# A nanobody against a tyrosine recombinase domain protein

The target was an Actinomycetes protein containing a tyrosine recombinase domain, and the sequence used may represent just one domain of it. The binding site combined helical surfaces, neighboring strands and a loop. The binder was a nanobody, numbered here sequentially along its chain, not by an antibody convention.

Target sequence: MEIPPQKSQRAAPLTAQQRLALLGRVLTDDTSPPRTRVAAILLLLYAQPVSRIIRLTLEDVIHDNGQIFIRFGQPPSPVPEPFSALLLDYLATRADMSTATNPNSPWLFPGRRARQPLRPEALGRQITRMGVPTIAGRSAAIRQHVQDSPSPIVADALGYHPVTTAKLAAETGTTYSRYAPGDHGQSPRPLPKRRTDDS

Starting nanobody: QVQLVESGGGLVQAGGSLRLSCAASGYIRILNDMGWYRQAPGKERELVAGIKVLRGTTYYADSVKGRFTISRDNAKNTVYLQMNSLKPEDTAVYYCAARELTPRGTEYWGQGTQVTVSS

In silico complex, binder last:
């Protein structure tokens, strides 16, 4: 008996509207490098953590009859407009740039060292400098996915563990049910002790 | 599988024009570039023209600059080679080629189409 389940309230989670606003801003932000914008979209749209983003390869970018997909899991995830245009612009920029230290890199995001990807800490800082909170942004993204699709399907498609998406689906559904229908603002009453595992 | 199908070759008098087409299908990787090579009897295969698929940037052998134009249809997997002011020295088998945007740069080749320029 060491540490009870932590009560974490460090930062307010992103709302669905805030996440969509960030997506729109990143997609239109011509002042930021295409590399950083693509990576931010992979986080905000597909709930991909920086640690997985840096491990994507060129082979994970799939073309099928004029449509683009990215393989995070199975099946590959579609890349819609306008993100597909940004991704292709980044790929063109990547192809134009070659470094003596990392020619022929297999990584979607090459690093400076031969056959190494971009460092996760560097990419994370670049994303946060754009104003995209990486932890809150990814959390909002995965919670939206499990609201929109069955949690096992989300786990397979986005490369999450099935236990993780199942837990998130339960938390999101439970929280949403208690606050959303017929509740027009903050609940004025303390939440009743729900029939939970700690009871 | 990847398939490159050329068309448009033939016999033409010097000073004439031909238009080659190459349709690409079956690729599952982003292509880096597509283009045309040619091989005359007794000579090595040489670049004629290419186009970077993502940017549309074109490049040409010096011997054809100003006479040949490579283009790609916006909605198509097809590249064209417009050959104007043809000379007998342009006589060769013309091959369509494509290269993947991957570390290996896997190359695909068509079967070739004959272009013959008579005096």
């Amino acid at each position: 008996m060491e540490i009870p389940p932590q009560k974490s309230q460090r930062a307010a989670p992103l709302t669905a509207q805030q996440r969509l606003a960030l997506l729109g801003r990143v997609l239109t932000d011509d002042t930021s490098p295409p590399r950083t914008r693509v990576a931010a979209i992979l986080l905000l749209l597909y709930a991909q953590p920086v640690s997985r983003i840096i491990r994507l390869t060129l082979e994970d970018v799939i073309h099928d009859n004029g449509q683009i997909f990215i393989r995070f899991g199975q099946p590959p995830s579609p890349v819609p407009e306008p993100f597909s245009a940004l991704l292709l612009d980044y790929l063109a920029t990547r192809a134009d740039m070659s470094t003596a230290t990392n020619p022929n890199s297999p990584w979607l995001f090459p690093g400076r060292r031969a056959r190494q990807p971009l460092r996760p800490e560097a990419l994370g800082r670049q994303i946060t400098r754009m104003g995209v909170p990486t932890i809150a942004g990814r959390s909002a993204a995965i919670r939206q996915h499990v609201q929109d699709s069955p949690s096992p399907i989300v786990a397979d498609a986005l490369g999450y563990h099935p236990v993780t998406t199942a837990k998130l689906a339960a938390e999101t559904g439970t929280t949403y049910s208690r606050y959303a229908p017929g509740d027009h603002g903050q609940s004025p009453r303390p939440l009743p002790k729900r029939r939970t595992d700690d009871s | 599988q990847v398939q490159l199908v050329e068309s448009g070759g033939g016999l033409v008098q010097a000073g004439g024009s031909l238009r080659l087409s190459c349709a690409a299908s079956g690729y599952i990787r982003i292509l880096n570039d597509m283009g045309w090579y040619r091989q005359a009897p007794g000579k090595e295969r040489e670049l004629v023209a290419g186009i970077k698929v993502l940017r549309g940037t074109t490049y040409y052998a010096d011997s054809v600059k100003g006479r040949f134009t490579i283009s790609r249809d916006n909605a198509k997997n097809t590249v064209y080679l417009q050959m104007n002011s043809l000379k007998p020295e342009d006589t060769a088998v013309y091959y369509c080629a494509a290269r993947e945007l991957t570390p290996r740069g896997t190359e695909y080749w068509g079967q070739g189409t004959q272009v013959t320029v008579s005096s």

All structures and binding outcomes described here came from computation, not measurement. Each new design was built from, and compared with, the best one so far, called the working design.

At the outset, the binder's CDR1 lay along a target strand: Y27 and I28 hydrogen-bonded to H63, I30 rested on V61, and R29 lay against nearby E59. In CDR2, L54 and R55 met the target helix spanning L88 to D96. In CDR3, L101 touched the same helix and P103 reached the target loop.

## The acidic helix and the neighboring loop

Design 1 combined R55A and P103K, which were predicted to destabilize the complex greatly. Binder R55 had formed salt bridges with target D89 and D96, hydrogen-bonded to T93 and lain against A92. Alanine could supply neither the charge nor the reach, while lysine put a flexible, charged chain where proline had met target N104 and P106. No reliable pose emerged, so either change could have been responsible, and both were dropped.

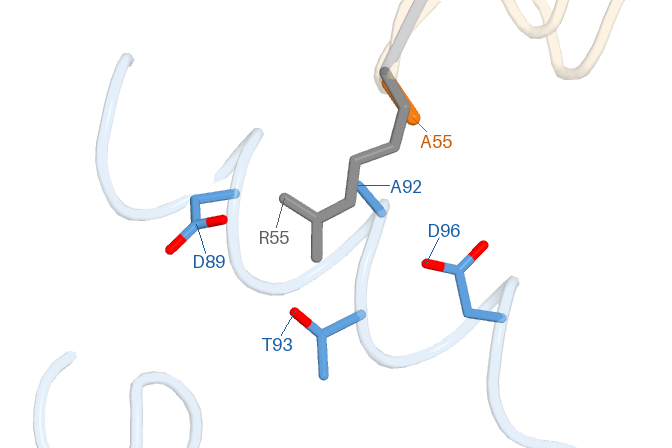
R55A, laid onto the earlier pose near target D89, A92, T93 and D96, with the old side chain gray, the new one orange and target residues blue. These views use one predicted model apiece and draw its polar contacts as dashes; the text goes by what most predictions agree on, which may be fewer bonds.

Design 2 carried N32I and P103A, and its modelled binding was stronger. Binder N32 in CDR1 had lacked a steady partner, whereas isoleucine grazed target A95. A103 kept the contact with target P106 but gave up N104. Binder I30 also gained target I68, and L101 gained L58. Better nonpolar packing plausibly explained the improvement, though neither change was tested alone. This became the working design.

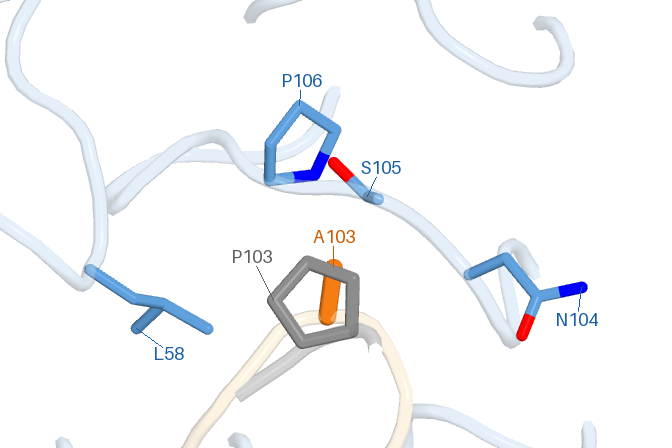
P103A beside target L58, N104, S105 and P106.

Design 3, with R55H and L101Y, was expected to bind far less avidly than the working design. Histidine, shorter than arginine and mostly uncharged, was a poor candidate for pairing with the target's aspartates. Tyrosine brought a broad ring and a hydroxyl where binder L101 had nestled against target L58 and L91. The binder could not be placed with confidence, and the pair was discarded.

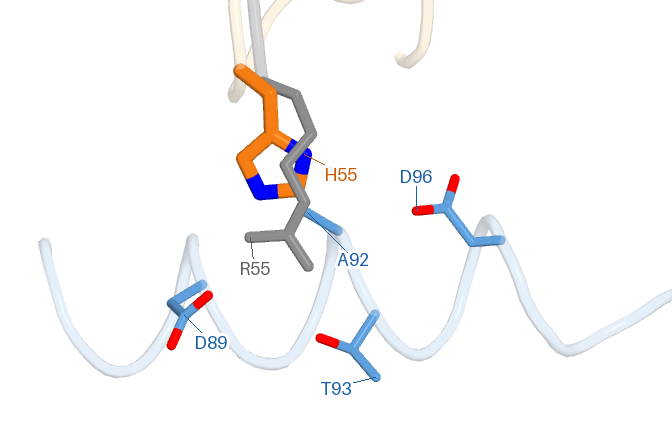
R55H, laid onto the earlier pose near target D89, A92, T93 and D96.

Design 4 introduced I28T and L54I, and the forecast was improved binding. Binder T28 retained the hydrogen bond to target H63, which joined backbone to backbone and so needed no particular side chain. In the working design, L54 had touched target L91 and A92; isoleucine reached L88 as well, suggesting that its branching suited this patch. Binder R55 gained a hydrogen bond to the D89 backbone, although it no longer paired with D96. Both changes were carried forward.

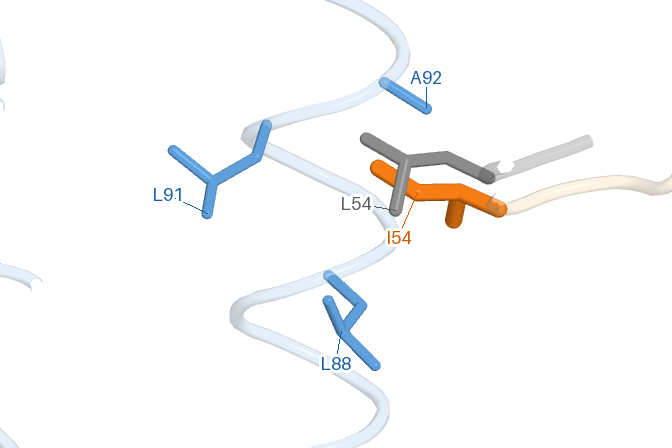
L54I against target L88, L91 and A92.

Design 5, with R55S and A103L, underperformed the working design by a wide margin in the prediction. Serine could hydrogen-bond, but it was too short to reproduce binder R55's hold on target D89 and T93, and it carried no charge. Leucine may also have crowded target P106, where alanine had fitted. Without a trustworthy pose these explanations remained tentative, and neither change was kept.

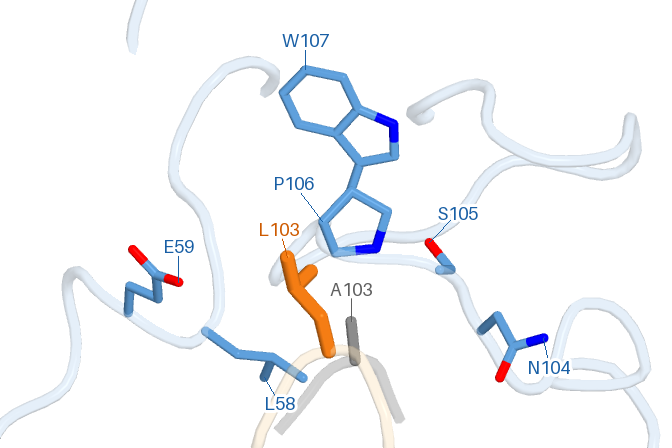
A103L, laid onto the earlier pose near target L58, E59, N104, S105, P106 and W107.

## Charged and nonpolar contacts along the helix

With K52G and R104G, design 6 was judged likely to engage the target far less well. Binder K52 in CDR2 had formed a salt bridge with target D96, whereas binder R104 in CDR3 had only brushed target N104. The glycines removed both positive charges and may have loosened the loops. Losing the salt bridge was the more obvious suspect, but no dependable pose was available to support that reading. The working design stood.

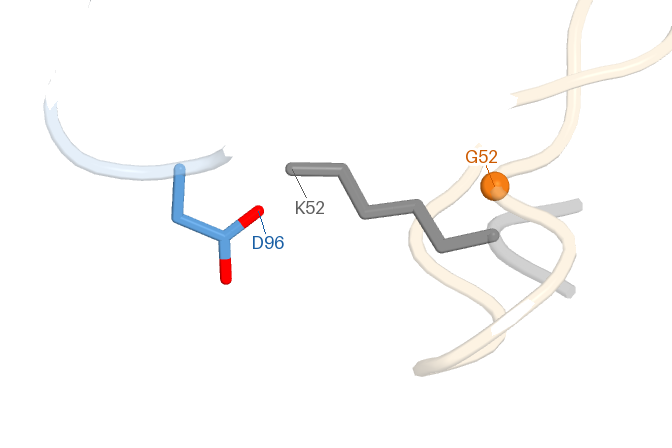
K52G beside target D96.

In design 7, I30N and R55Q were computed to destabilize the complex severely. Binder I30 had sat against target I68 and L88, nonpolar side chains that offered an asparagine amide no hydrogen-bonding partners. Glutamine at binder position 55 kept some length and polarity but could not form a salt bridge with target D89. The placement became uncertain, and the design was set aside.

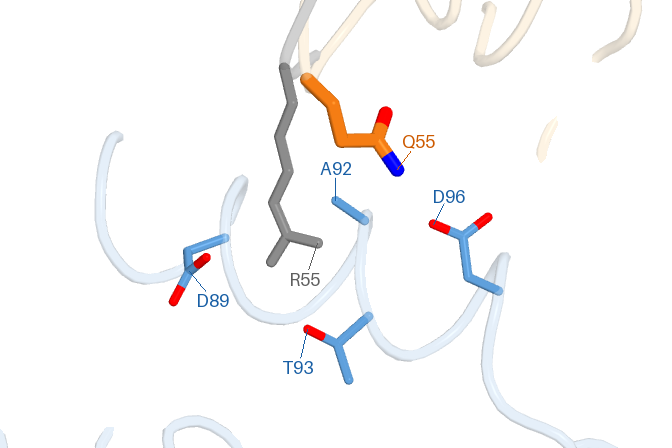
R55Q, laid onto the earlier pose near target D89, A92, T93 and D96.

Design 8 paired I30N with R55K, and predicted binding was again much weaker, with no credible pose. Lysine preserved the positive charge but lacked arginine's flat guanidinium group, which can donate hydrogen bonds in several directions, useful near target D89 and T93. Because binder I30 had again become polar, the result did not establish whether lysine alone would have served. Neither change survived.

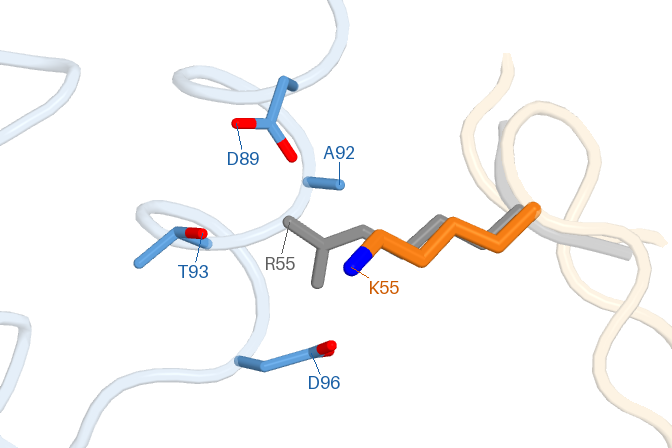
R55K, laid onto the earlier pose near target D89, A92, T93 and D96.

Design 9, bearing Y27R and I54V, was expected to bind much less avidly than the working design. Arginine replaced the aromatic ring that binder Y27 had laid against target H63. Valine kept isoleucine's branching but was a carbon smaller, perhaps leaving a gap against target L88, L91 and A92. The model settled on no convincing arrangement, and both changes were rejected.

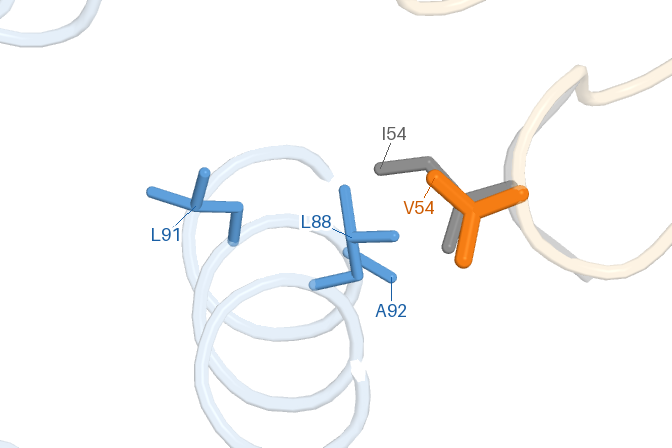
I54V, laid onto the earlier pose near target L88, L91 and A92.

## Around target A92 and A95

For design 10, with D33F and G105N, the computed verdict was improved binding. Binder position 33 in CDR1 had no lasting target contact as either aspartate or phenylalanine. In CDR3, binder N105 lightly touched target A95 where glycine had made no steady contact, and L101 now also rested on A95. These modest differences did not fully explain the gain; the changes may have steadied the loops or reduced repulsion from the acidic helix. This became the working design.

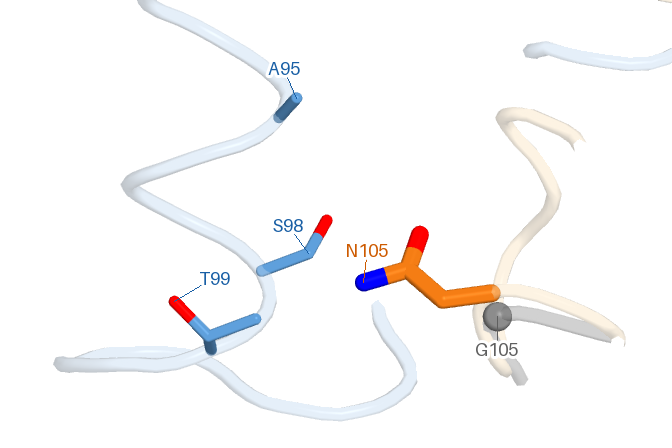
G105N near target A95, S98 and T99.

Design 11, with I32K and I54R, was predicted to fall far short of the working design. Binder I32 had by then settled against target A95, and I54 covered L88, L91 and A92. Although target aspartates lay nearby, these immediate partners were nonpolar, and burying charges against them would probably have been costly. No secure pose was found, and the isoleucines stayed.

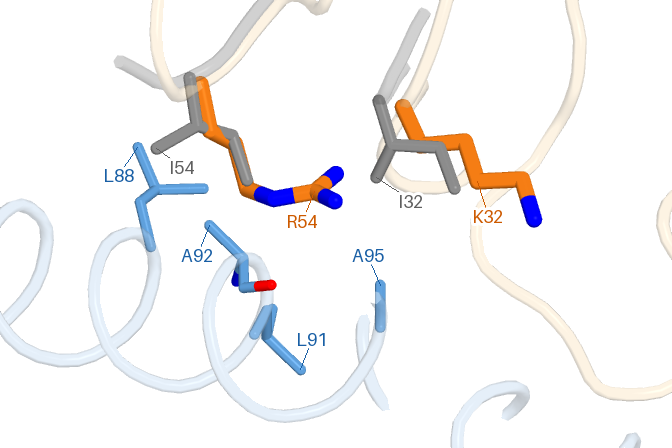
I54R and I32K near target L88, L91, A92 and A95.

With R29N and I54V, design 12 was expected to have badly impaired engagement, and its pose was unresolved. Asparagine shortened and neutralized the binder side chain that had lain along target E59. Valine again trimmed the contact with the helix. Its appearance in another poor design suggested that binder position 54 needed more bulk, though a second change accompanied it each time. The working design was retained.

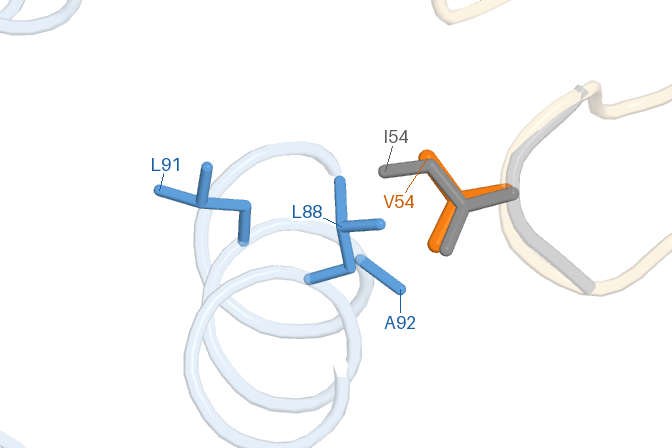
I54V, laid onto the earlier pose near target L88, L91 and A92.

## CDR1 and the target strand

In design 13, Y27G and R55N were predicted to make the complex far less stable. Glycine could in principle keep binder Y27's backbone hydrogen bond to target H63, but not its ring contact. Asparagine at position 55 lacked the length and charge that had suited target D89. With both CDR1 and CDR2 altered, the binder had no well-defined position, and the changes were abandoned.

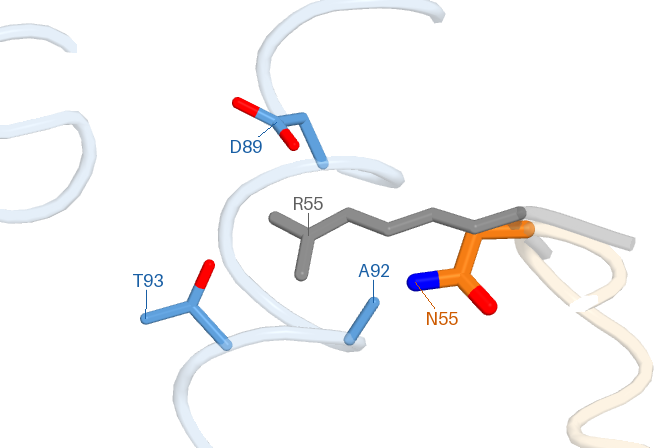
R55N near target D89, A92 and T93.

Design 14 carried T28W and T102A, and its computed binding was much weaker. Binder position 28 had bonded to target H63 through the backbone with either isoleucine or threonine. Tryptophan, bulkier and unbranched at the beta carbon, may have disturbed that pairing. Binder T102 had only skimmed target L58, although it might have supported the shape of CDR3. No reliable pose clarified the cause, and neither change was adopted.

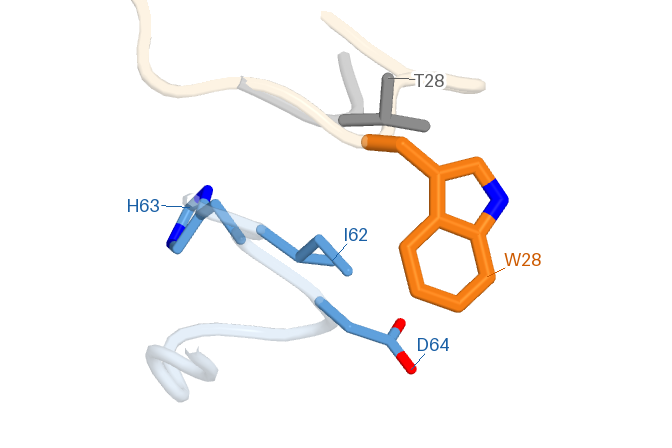
T28W beside target I62, H63 and D64.

Design 15, with R29H and L101A, was expected to bind less avidly than the working design. Binder H29 stayed against target E59 and added a hydrogen bond to the V61 backbone. A101, however, only grazed target L58, where leucine had filled the space among L58, L91 and A95. Binder I32 also lost A95, while I30 gained L91 and R55 regained its salt bridge with D96. The new contacts apparently did not repay the lost packing, and the design was not kept.

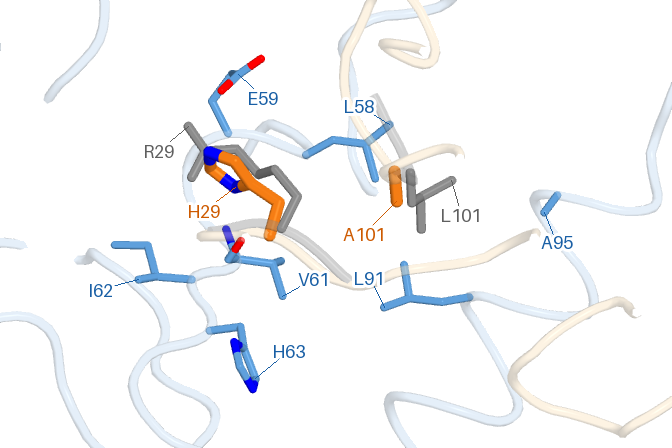
R29H and L101A near target L58, E59, V61, I62, H63, L91 and A95.

## The interface as a whole

Design 10 was the best overall, carrying I28T, N32I, D33F, L54I, P103A and G105N. It was predicted to bind far better than the starting nanobody, and its interface was modelled with confidence.

Final nanobody: QVQLVESGGGLVQAGGSLRLSCAASGYTRILIFMGWYRQAPGKERELVAGIKVIRGTTYYADSVKGRFTISRDNAKNTVYLQMNSLKPEDTAVYYCAARELTARNTEYWGQGTQVTVSS

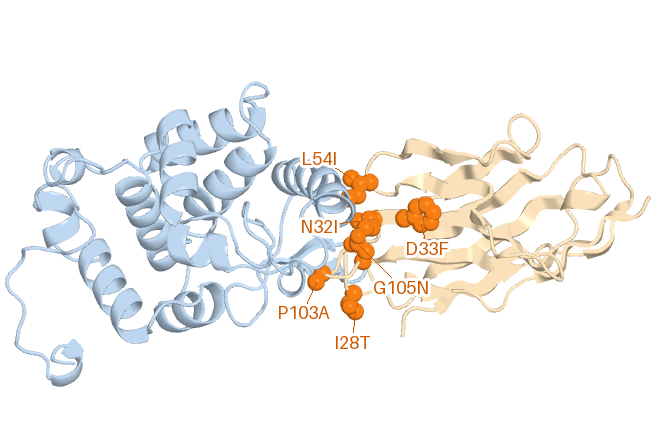
The whole final complex, with the target pale blue, the binder pale orange and the side chains that differ from the start as orange spheres.

The predictions favored a nonpolar center bordered by specific polar contacts, although the paired changes left individual contributions uncertain. The center used medium-sized aliphatic binder residues: I30 against target V61, I68 and L88; I32 against A95; I54 against L88, L91 and A92; and L101 against L58, L91 and A95. Designs that made these positions smaller, polar or charged fared worse.

At the border, the target's acidic helix appeared to want long, positive side chains, with binder R55 at D89 and T93, and K52 at D96. Every design that replaced either was predicted to be far poorer. Along the strand, the favored arrangement placed aromatic Y27 against target H63, compact T28 in backbone register with it, and R29 beside E59, while small A103 suited target P106. The predictions argued against bulky replacements at binder positions 28 and 103, and against trading central packing for extra polar contacts.